The starting design is a nanobody set against a polymerase nucleotidyl transferase domain-containing protein from a Leptospiraceae bacterium.

Target sequence: MIPPFNTHPLVRQYNDIKKYFRKYETDLSRERIHEFREYARLIDLANMHVAFDITGSLNFGMTVDQSDVDVVLYVHCDDHGLTECTRDNCGKFRDIETQILQTLIRAYAARRHDLQIIDCVNLTLLGHELDRGNAEADIVLRFAFYRSICRSINAALLRPYHLKLQNNSQLVEDLKPHLFAVFDGLCNSSQHRLSMRKYQERLRAMDVAIPDSILTQIRNHLDDFADYDRNEEVLGRLHE

Starting nanobody: EVQLVESGGGLVQAGGSLRLSCVASGIDIWDEEMAWYRQPPGNERDWVATIGLRGTQYADSVKGRFTVSRDNAKNTLYLQMNSLEPEDTATYYCWDEEDQIWGQGTLVTVSS

A model of the two together, with the target as the first chain:
């Protein structure tokens, strides 16, 4: 599907820059993506369905040995009522996290602590809030954000939820101010600026001469919104 | 740069067959979730078929007539379309569900 928010210049810039870096995807990035695909495939054989949204350097294909692997987990869960999945309340989340760490540790040798599941999106709750058209639900905003910029594993699991969002024009319009404020804050964050510098350095270490046009696109992307203070409250919600 | 390029579209008579290709460059699609969509003239883009973790899936309107497949050595996705009907007339798009990348499209026209 075309992401419903890809008309915002910062979203388009982010994704265009990502596509450039993906052209030079590292072998380690390919391996990590393959491992998440294999996990999703294996657990599907046991009739448990998961999806992932990939963030950070892996999203850009720029993972190196020192890189953390940060992912969003999607799972159906009603074991604790219709509520958010947390490590405190959700055995399913904890069990999947343990399985992923055990599986990936065998592939990575001694690197078990490089992986973090940064969010667990309960698809059962997400479906409910999407059906209600609830633009005030944090889970809906987080889903819209991830679907706008993340690389996904087992995206077919997410398609029904993406369609619910895409086909609700009023929900999309209600979400836009919140989501665009989050993108503005992301593009102005020191973490994003540092990441863009690191990825450029990684390409140069690979003897890739980055064209001046791409360097200009990155600079313009990072400079478009210099006023950080207005976006700080929304960023706090997404980084919680 | 990362691209998906469709080809194989054209004019075909009702009852005929056509095979579409989608060649990927800049990414490796051999185990990614890939899909075909189509946009009939003056209409929205409709899902046609998916190939991914759970194998192949098809829209009811094409089930039994269309087959999605891929060739890993050529980094290419295919759509075999048999028993074509005038209502199959559309621009057909390749879609990478995981990276959310569209191809440019290839036009299929089915004449009665």
């Amino acid at each position: 599907m075309i992401p419903p928010f890809n008309t915002h210049p910062l979203v388009r810039q982010y994704n265009d820059i990502k596509k450039y870096f993906r052209k030079y995807e590292t072998d380690l990035s390919r391996e990590r993506i393959h491992e998440f695909r294999e996990y999703a495939r294996l657990i599907d054989l046991a009739n448990m369905h998961v999806a992932f949204d990939i963030t950070g350097s892996l999203n850009f294909g720029m993972t190196v040995d020192q890189s953390d692997v940060d992912v969003v987990l999607y799972v159906h869960c009603d074991d604790h009522g219709l509520t958010e999945c947390t490590r405190d309340n959700c055995g399913k989340f904890r069990d999947i996290e343990t399985q992923i760490l055990q599986t990936l540790i065998r592939a990575y040798a001694a690197r078990r602590h490089d992986l973090q599941i940064i969010d667990c999106v309960n698809l059962t709750l997400l479906g409910h809030e999407l059906d209600r058209g609830n633009a005030e639900a944090d889970i809906v905003l987080r889903f819209a954000f991830y679907r706008s910029i993340c690389r996904s594993i087992n995206a077919a699991l997410l398609r029904p939820y993406h369609l619910k969002l895409q086909n609700n024009s009023q929900l999309v319009e209600d979400l836009k101010p919140h989501l665009f404020a989050v993108f503005d804050g992301l593009c102005n964050s020191s973490q994003h600026r540092l990441s863009m510098r690191k990825y450029q350095e990684r390409l140069r270490a690979m003897d890739v001469a980055i064209p001046d046009s791409i360097l200009t696109q990155i600079r313009n992307h990072l400079d478009d919104f210099a006023d950080y203070d207005r976006n700080e409250e929304v960023l706090g919600r997404l980084h919680e | 740069e990362v691209q998906l390029v469709e080809s194989g579209g054209g004019l075909v008579q009702a009852g005929g067959s056509l095979r579409l290709s989608c060649v990927a460059s800049g990414i490796d699609i051999w185990d990614e979730e890939m899909a075909w969509y189509r946009q009939p003239p003056g209409n929205e883009r409709d899902w046609v078929a998916t190939i991914g973790l759970r194998g192949t899936q098809y829209a009811d309107s094409v089930k039994g007539r269309f087959t999605v497949s891929r060739d890993n050595a050529k980094n290419t996705l295919y759509l075999q379309m048999n028993s074509l009907e005038p209502e199959d007339t559309a621009t057909y798009y390749c879609w990478d569900e995981e990276d959310q990348i569209w191809g440019q499209g290839t036009l299929v026209t089915v004449s009665s």

Numbering is sequential along each chain, not an antibody scheme. The nanobody covers an arginine-rich site formed by several helices, a short strand and the target's N-terminus. CDR1 faces target Arg37, CDR2 reaches target Asp44 and Arg159, and an acidic CDR3 meets the strand at target Ser152. All structures and binding effects here come from evaluating computer-built interfaces, not from measurement.

Each variant is made from and compared with the reference, the best design so far.

## Variant 1: E33Y, L53Y

Tyrosines replace Glu33, which hydrogen-bonds to the backbone of target Ala155 and Ala156, and Leu53, which rests against target Ala40, Arg41 and Asn154. The variant ranks far worse. No reliable pose emerges, so crowding by one or both rings is only a guess.

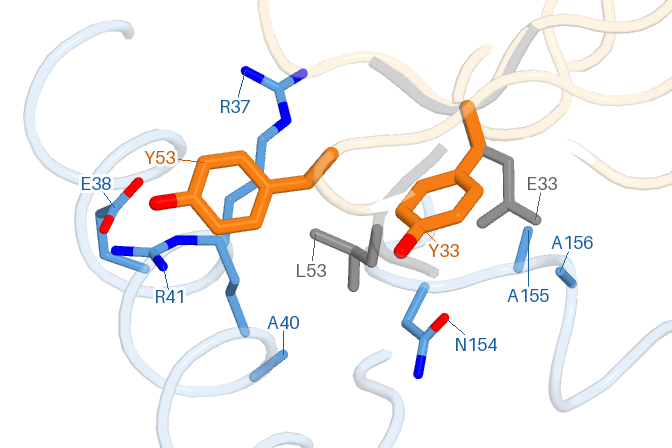
L53Y and E33Y are overlaid on the reference pose near target Arg41 and Ala155, with old side chains gray, new ones orange and target residues blue. Here and below, any dashes link polar atoms that lie close in one sampled model; only those that persist from model to model count as bonds in the text.

## Variant 2: E97L, E98D, D99E

In CDR3, Glu97 forms a salt bridge with target Arg159, Glu98 with target Arg37, and Asp99 with target Arg22 and Arg151. Glu98 also pairs backbones with target Ser152. Predicted binding is greatly reduced, and the binder cannot be placed with confidence. Removing one acid and changing the reach of the others may spoil their fit to the arginines.

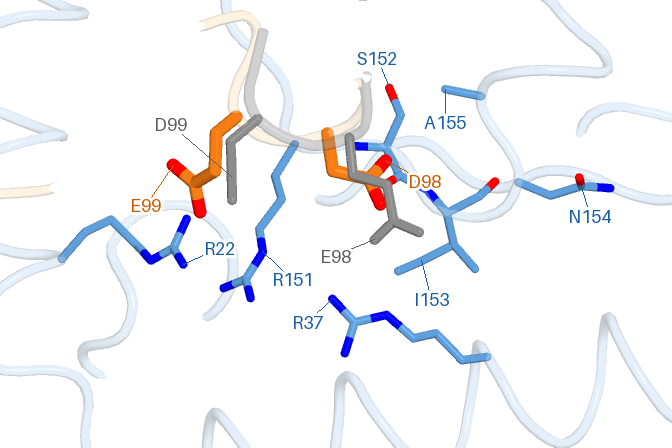
E98D and D99E are overlaid on the reference pose beside target Arg22, Arg37 and Arg151.

## Variant 3: E32K, T50E

Glu32, salt-bridged to target Arg37, reverses its charge, while Thr50, hydrogen-bonded to target Arg159, becomes acidic. Computed binding goes up, and this becomes the reference. Glu50 now forms a salt bridge with Arg159, which plausibly outweighs placing Lys32 near the like charge of target Arg22. Neither substitution is tested alone.

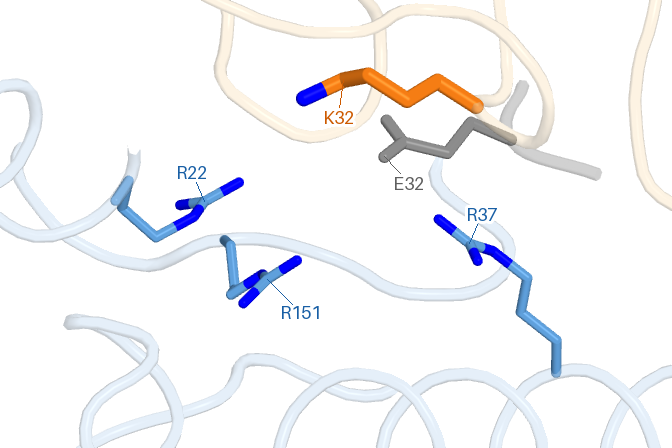
E32K is shown with target Arg22, Arg37 and Arg151.

## Variant 4: E97Y, Q100D

These substitutions alter Glu97, paired with target Arg159, and Gln100, which lies against target Arg147. The variant ranks worse. Tyr97 offers Arg159 a hydrogen bond in place of the salt bridge, and Asp100 makes a backbone hydrogen bond with target Lys19. The lost charge pair may explain the drop, as may Glu98 losing its backbone bond to target Ser152.

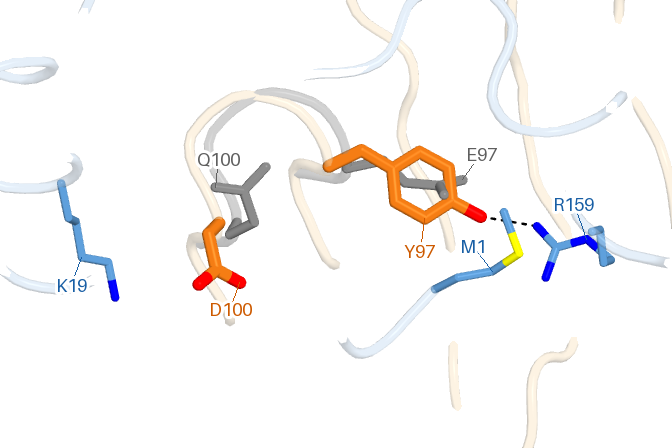
Q100D and E97Y appear near target Met1, Lys19 and Arg159, with the reference binder overlaid on the new pose.

## Variant 5: D31Y, E98Y

Asp31 and Glu98, each salt-bridged to target Arg37, become tyrosines. This is predicted to diminish binding sharply, and it yields no dependable pose. A likely cause is that Arg37 loses its acidic partners, although a bulky ring beside the target strand could also contribute.

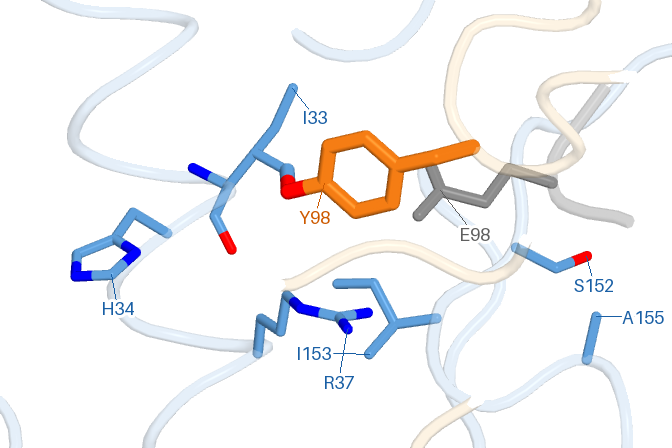
E98Y is shown with target His34, Arg37 and Ser152.

## Variant 6: G26W, W95V, Q100H

In the reference, Gly26 grazes target Lys23, Trp95 has no consistent partner, and Gln100 leans on target Arg147. Predicted binding is improved, and all three substitutions carry forward. Trp26 lies against Lys23, Val95 brushes target Met1, and His100 contacts target Pro3 while hydrogen-bonding to the backbone of target Cys150. The added packing probably helps, though no single substitution can take the credit.

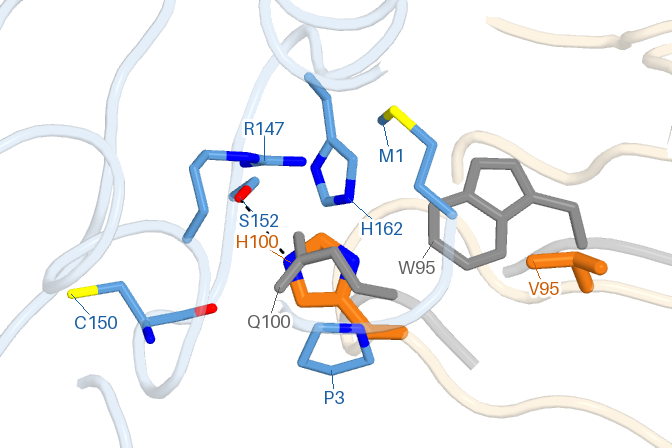
Q100H and W95V are shown with target Met1, Pro3, Arg147 and Cys150.

## Variant 7: R54D, E98G, I101D

Arg54 engages target Asp44 and His49, Glu98 holds target Arg37 and Ser152, and Ile101 touches target Lys19. With the three replaced, computed binding goes down steeply. The pose shifts and Asp54 loses steady contact, perhaps repelled by Asp44. Gly98 keeps the backbone bond to Ser152 but cannot pair with Arg37. A new salt bridge from Asp101 to Lys19 evidently does not compensate.

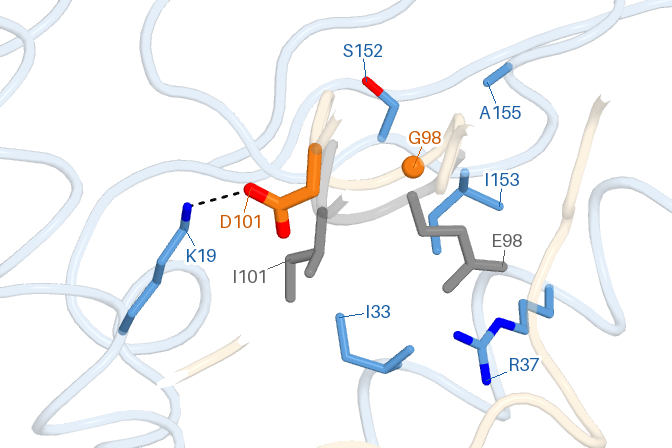
E98G and I101D are shown with target Lys19, Arg37 and Ser152.

## Variant 8: E50D, R54Q

Glu50, paired with target Arg159, is shortened, and Arg54, bonded to target Asp44 and His49, is made neutral. Predicted binding is essentially unchanged, so the reference stays. Asp50 still bridges to Arg159, while Gln54 simply rests against Asp44. This suggests that either acid serves at position 50 and that the positive charge at 54 is dispensable.

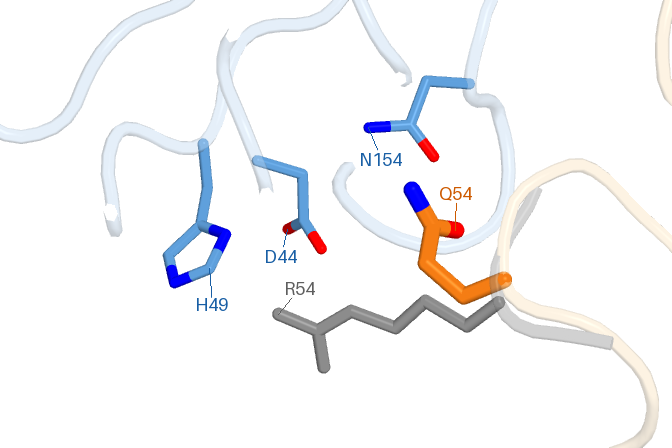
R54Q is shown with target Asp44, His49 and Asn154.

## Variant 9: K32Q, V95W, D99N

Lys32 sits near target Arg22, Arg37 and Arg151, Val95 just reaches target Met1, and Asp99 bridges Arg22 and Arg151. The variant ranks far worse and has no trustworthy pose. Because earlier references accommodate Trp95, and Gln32 should ease repulsion, neutralizing Asp99 is the leading suspect.

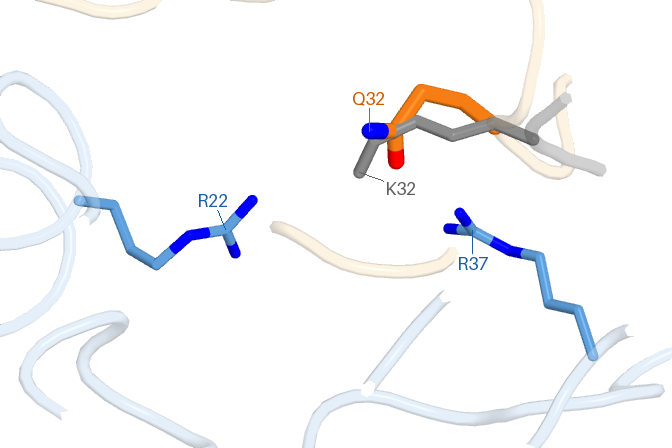
K32Q is shown with target Arg22 and Arg37.

## Variant 10: D31S, K32R, L53Y

Asp31 pairs with target Arg37, Lys32 faces the same arginine cluster, and Leu53 contacts target Ala40, Arg41 and Asn154. Predicted binding is reduced. Ser31 keeps only a hydrogen bond to Arg37, and Arg32 remains among like charges. Tyr53 retains the leucine's packing and adds a hydrogen bond to Asn154, so the cost more plausibly lies in the poorer charge match of CDR1.

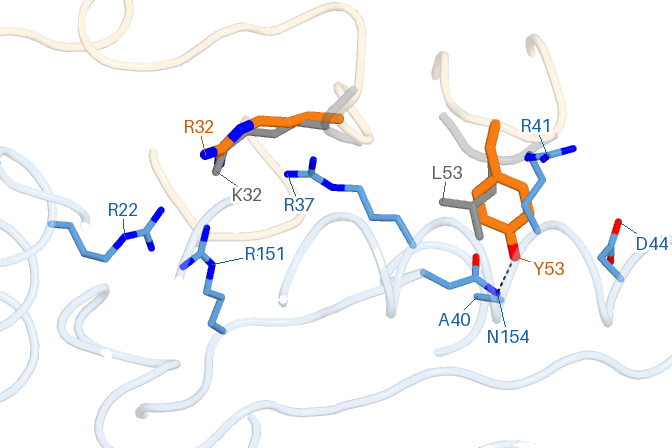
L53Y and K32R are shown with target Arg22, Arg37, Arg41 and Asn154.

## Variant 11: W26P, D99T

Proline replaces Trp26, which covers target Lys23, and threonine replaces Asp99, the partner of target Arg22 and Arg151. Computed binding goes down by a wide margin. Pro26 makes no lasting contact, and Thr99 only skims Arg22. The lost packing and the lost salt bridges may both matter.

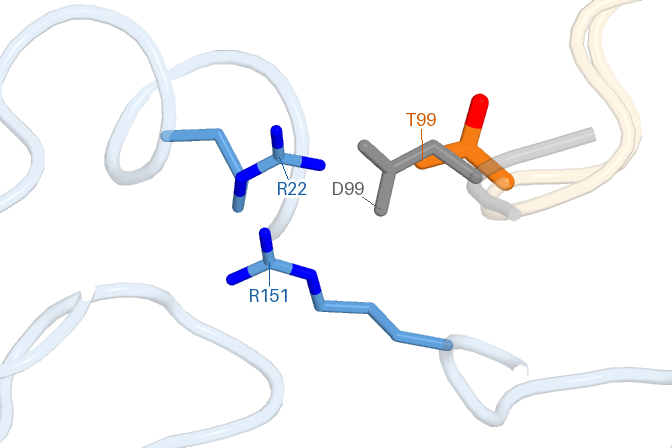
D99T is shown with target Arg22 and Arg151.

## Variant 12: W30K, E33L

Trp30 lightly touches target His34, while Glu33 hydrogen-bonds to the backbone of target Asn154, Ala155 and Ala156. The pair of substitutions is predicted to boost binding, giving a new reference. Leu33 nestles against those same backbone-bonded residues, and Lys30 grazes target Arg37. Binder Asp31 and Leu53 gain contact with His34, although Asp31 loses its salt bridge to Arg37. A nonpolar side chain may suit the alanine patch better than a charged one, but its effect is not isolated.

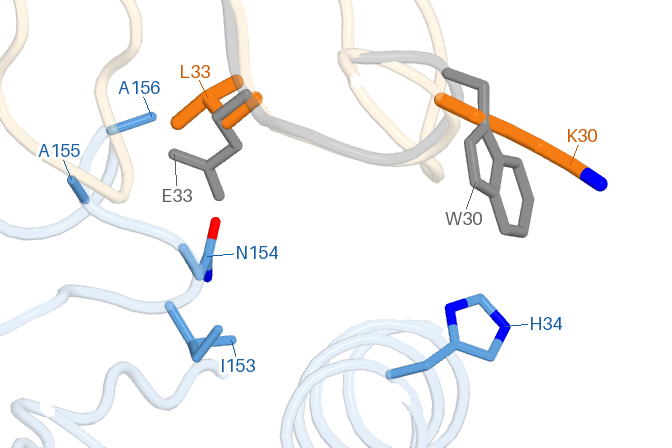
E33L and W30K are shown with target His34, Asn154, Ala155 and Ala156.

## Variant 13: E50T, D99E

Glu50, salt-bridged to target Arg159, reverts to threonine, and Asp99, paired with target Arg22 and Arg151, is lengthened. The result ranks far worse. Glu99 keeps its charge pairing, whereas Thr50 hardly reaches Arg159. This points to the missing acid at position 50, although strain from the longer Glu99 cannot be excluded.

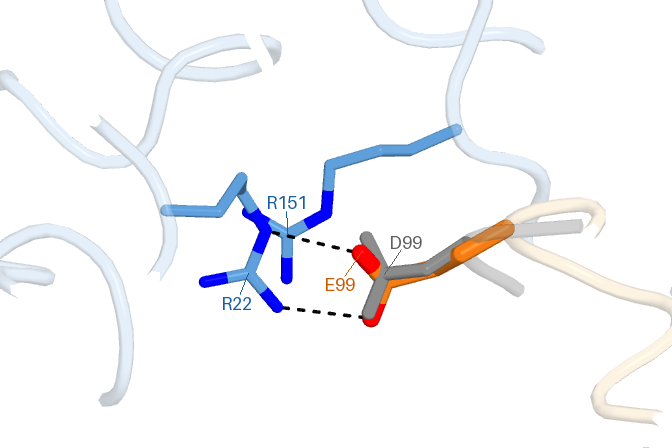
D99E is shown with target Arg22 and Arg151.

## Variant 14: W26G, K32S

Trp26, lying on target Lys23, returns to glycine, and Lys32, close to target Arg22, becomes serine. Computed binding goes down. Gly26 and Ser32 make only glancing contacts. Since removing a like charge should be harmless, the lost tryptophan packing is the likelier cause.

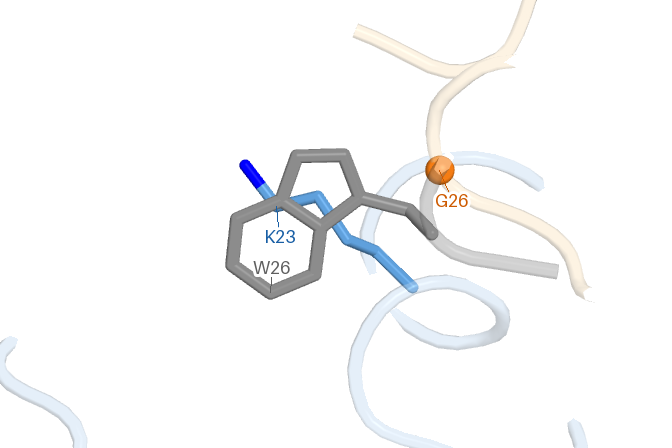
W26G is shown with target Lys23.

## The resulting design

Variant 12 is the best overall and ranks far better than the start, with a confidently predicted interface. It carries G26W, W30K, E32K, E33L, T50E, W95V and Q100H.

Final nanobody: EVQLVESGGGLVQAGGSLRLSCVASWIDIKDKLMAWYRQPPGNERDWVAEIGLRGTQYADSVKGRFTVSRDNAKNTLYLQMNSLEPEDTATYYCVDEEDHIWGQGTLVTVSS

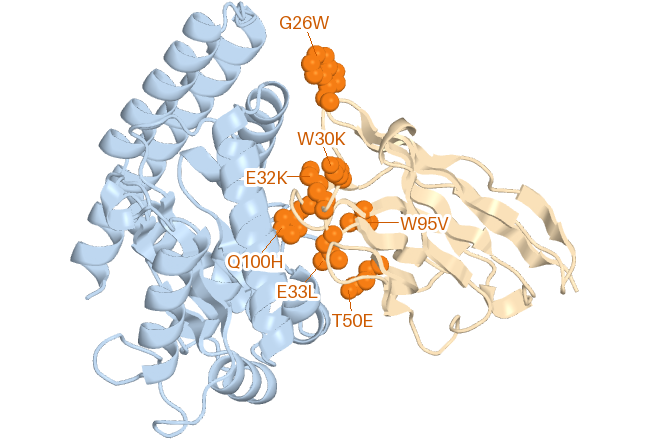
The whole final complex shows the target in pale blue, the binder in pale orange and side chains that differ from the start as orange spheres.

## What the target wants

Above all, the predictions favor binder acids facing the target's arginines: Glu or Asp at 50 and Glu97 for Arg159, Glu98 for Arg37, and Asp99 for Arg22 and Arg151. The best designs also keep the backbone pairing between position 98 and target Ser152.

Around this charged core, the predictions favor a broad side chain such as Trp26 on target Lys23, nonpolar Leu33 on target Ala155 and Ala156, Leu53 against the helix bearing target Arg41, and His100 bonding to the target strand. Position 54 tolerates neutral glutamine. Lys32 is retained, but its contacts offer no reason to prefer it.

The changes to avoid are neutralizing the core acids, resizing those at 98 and 99, stripping the bulk from position 26, and placing an acid opposite target Asp44. Every variant combines substitutions, so these preferences for individual positions remain inferences.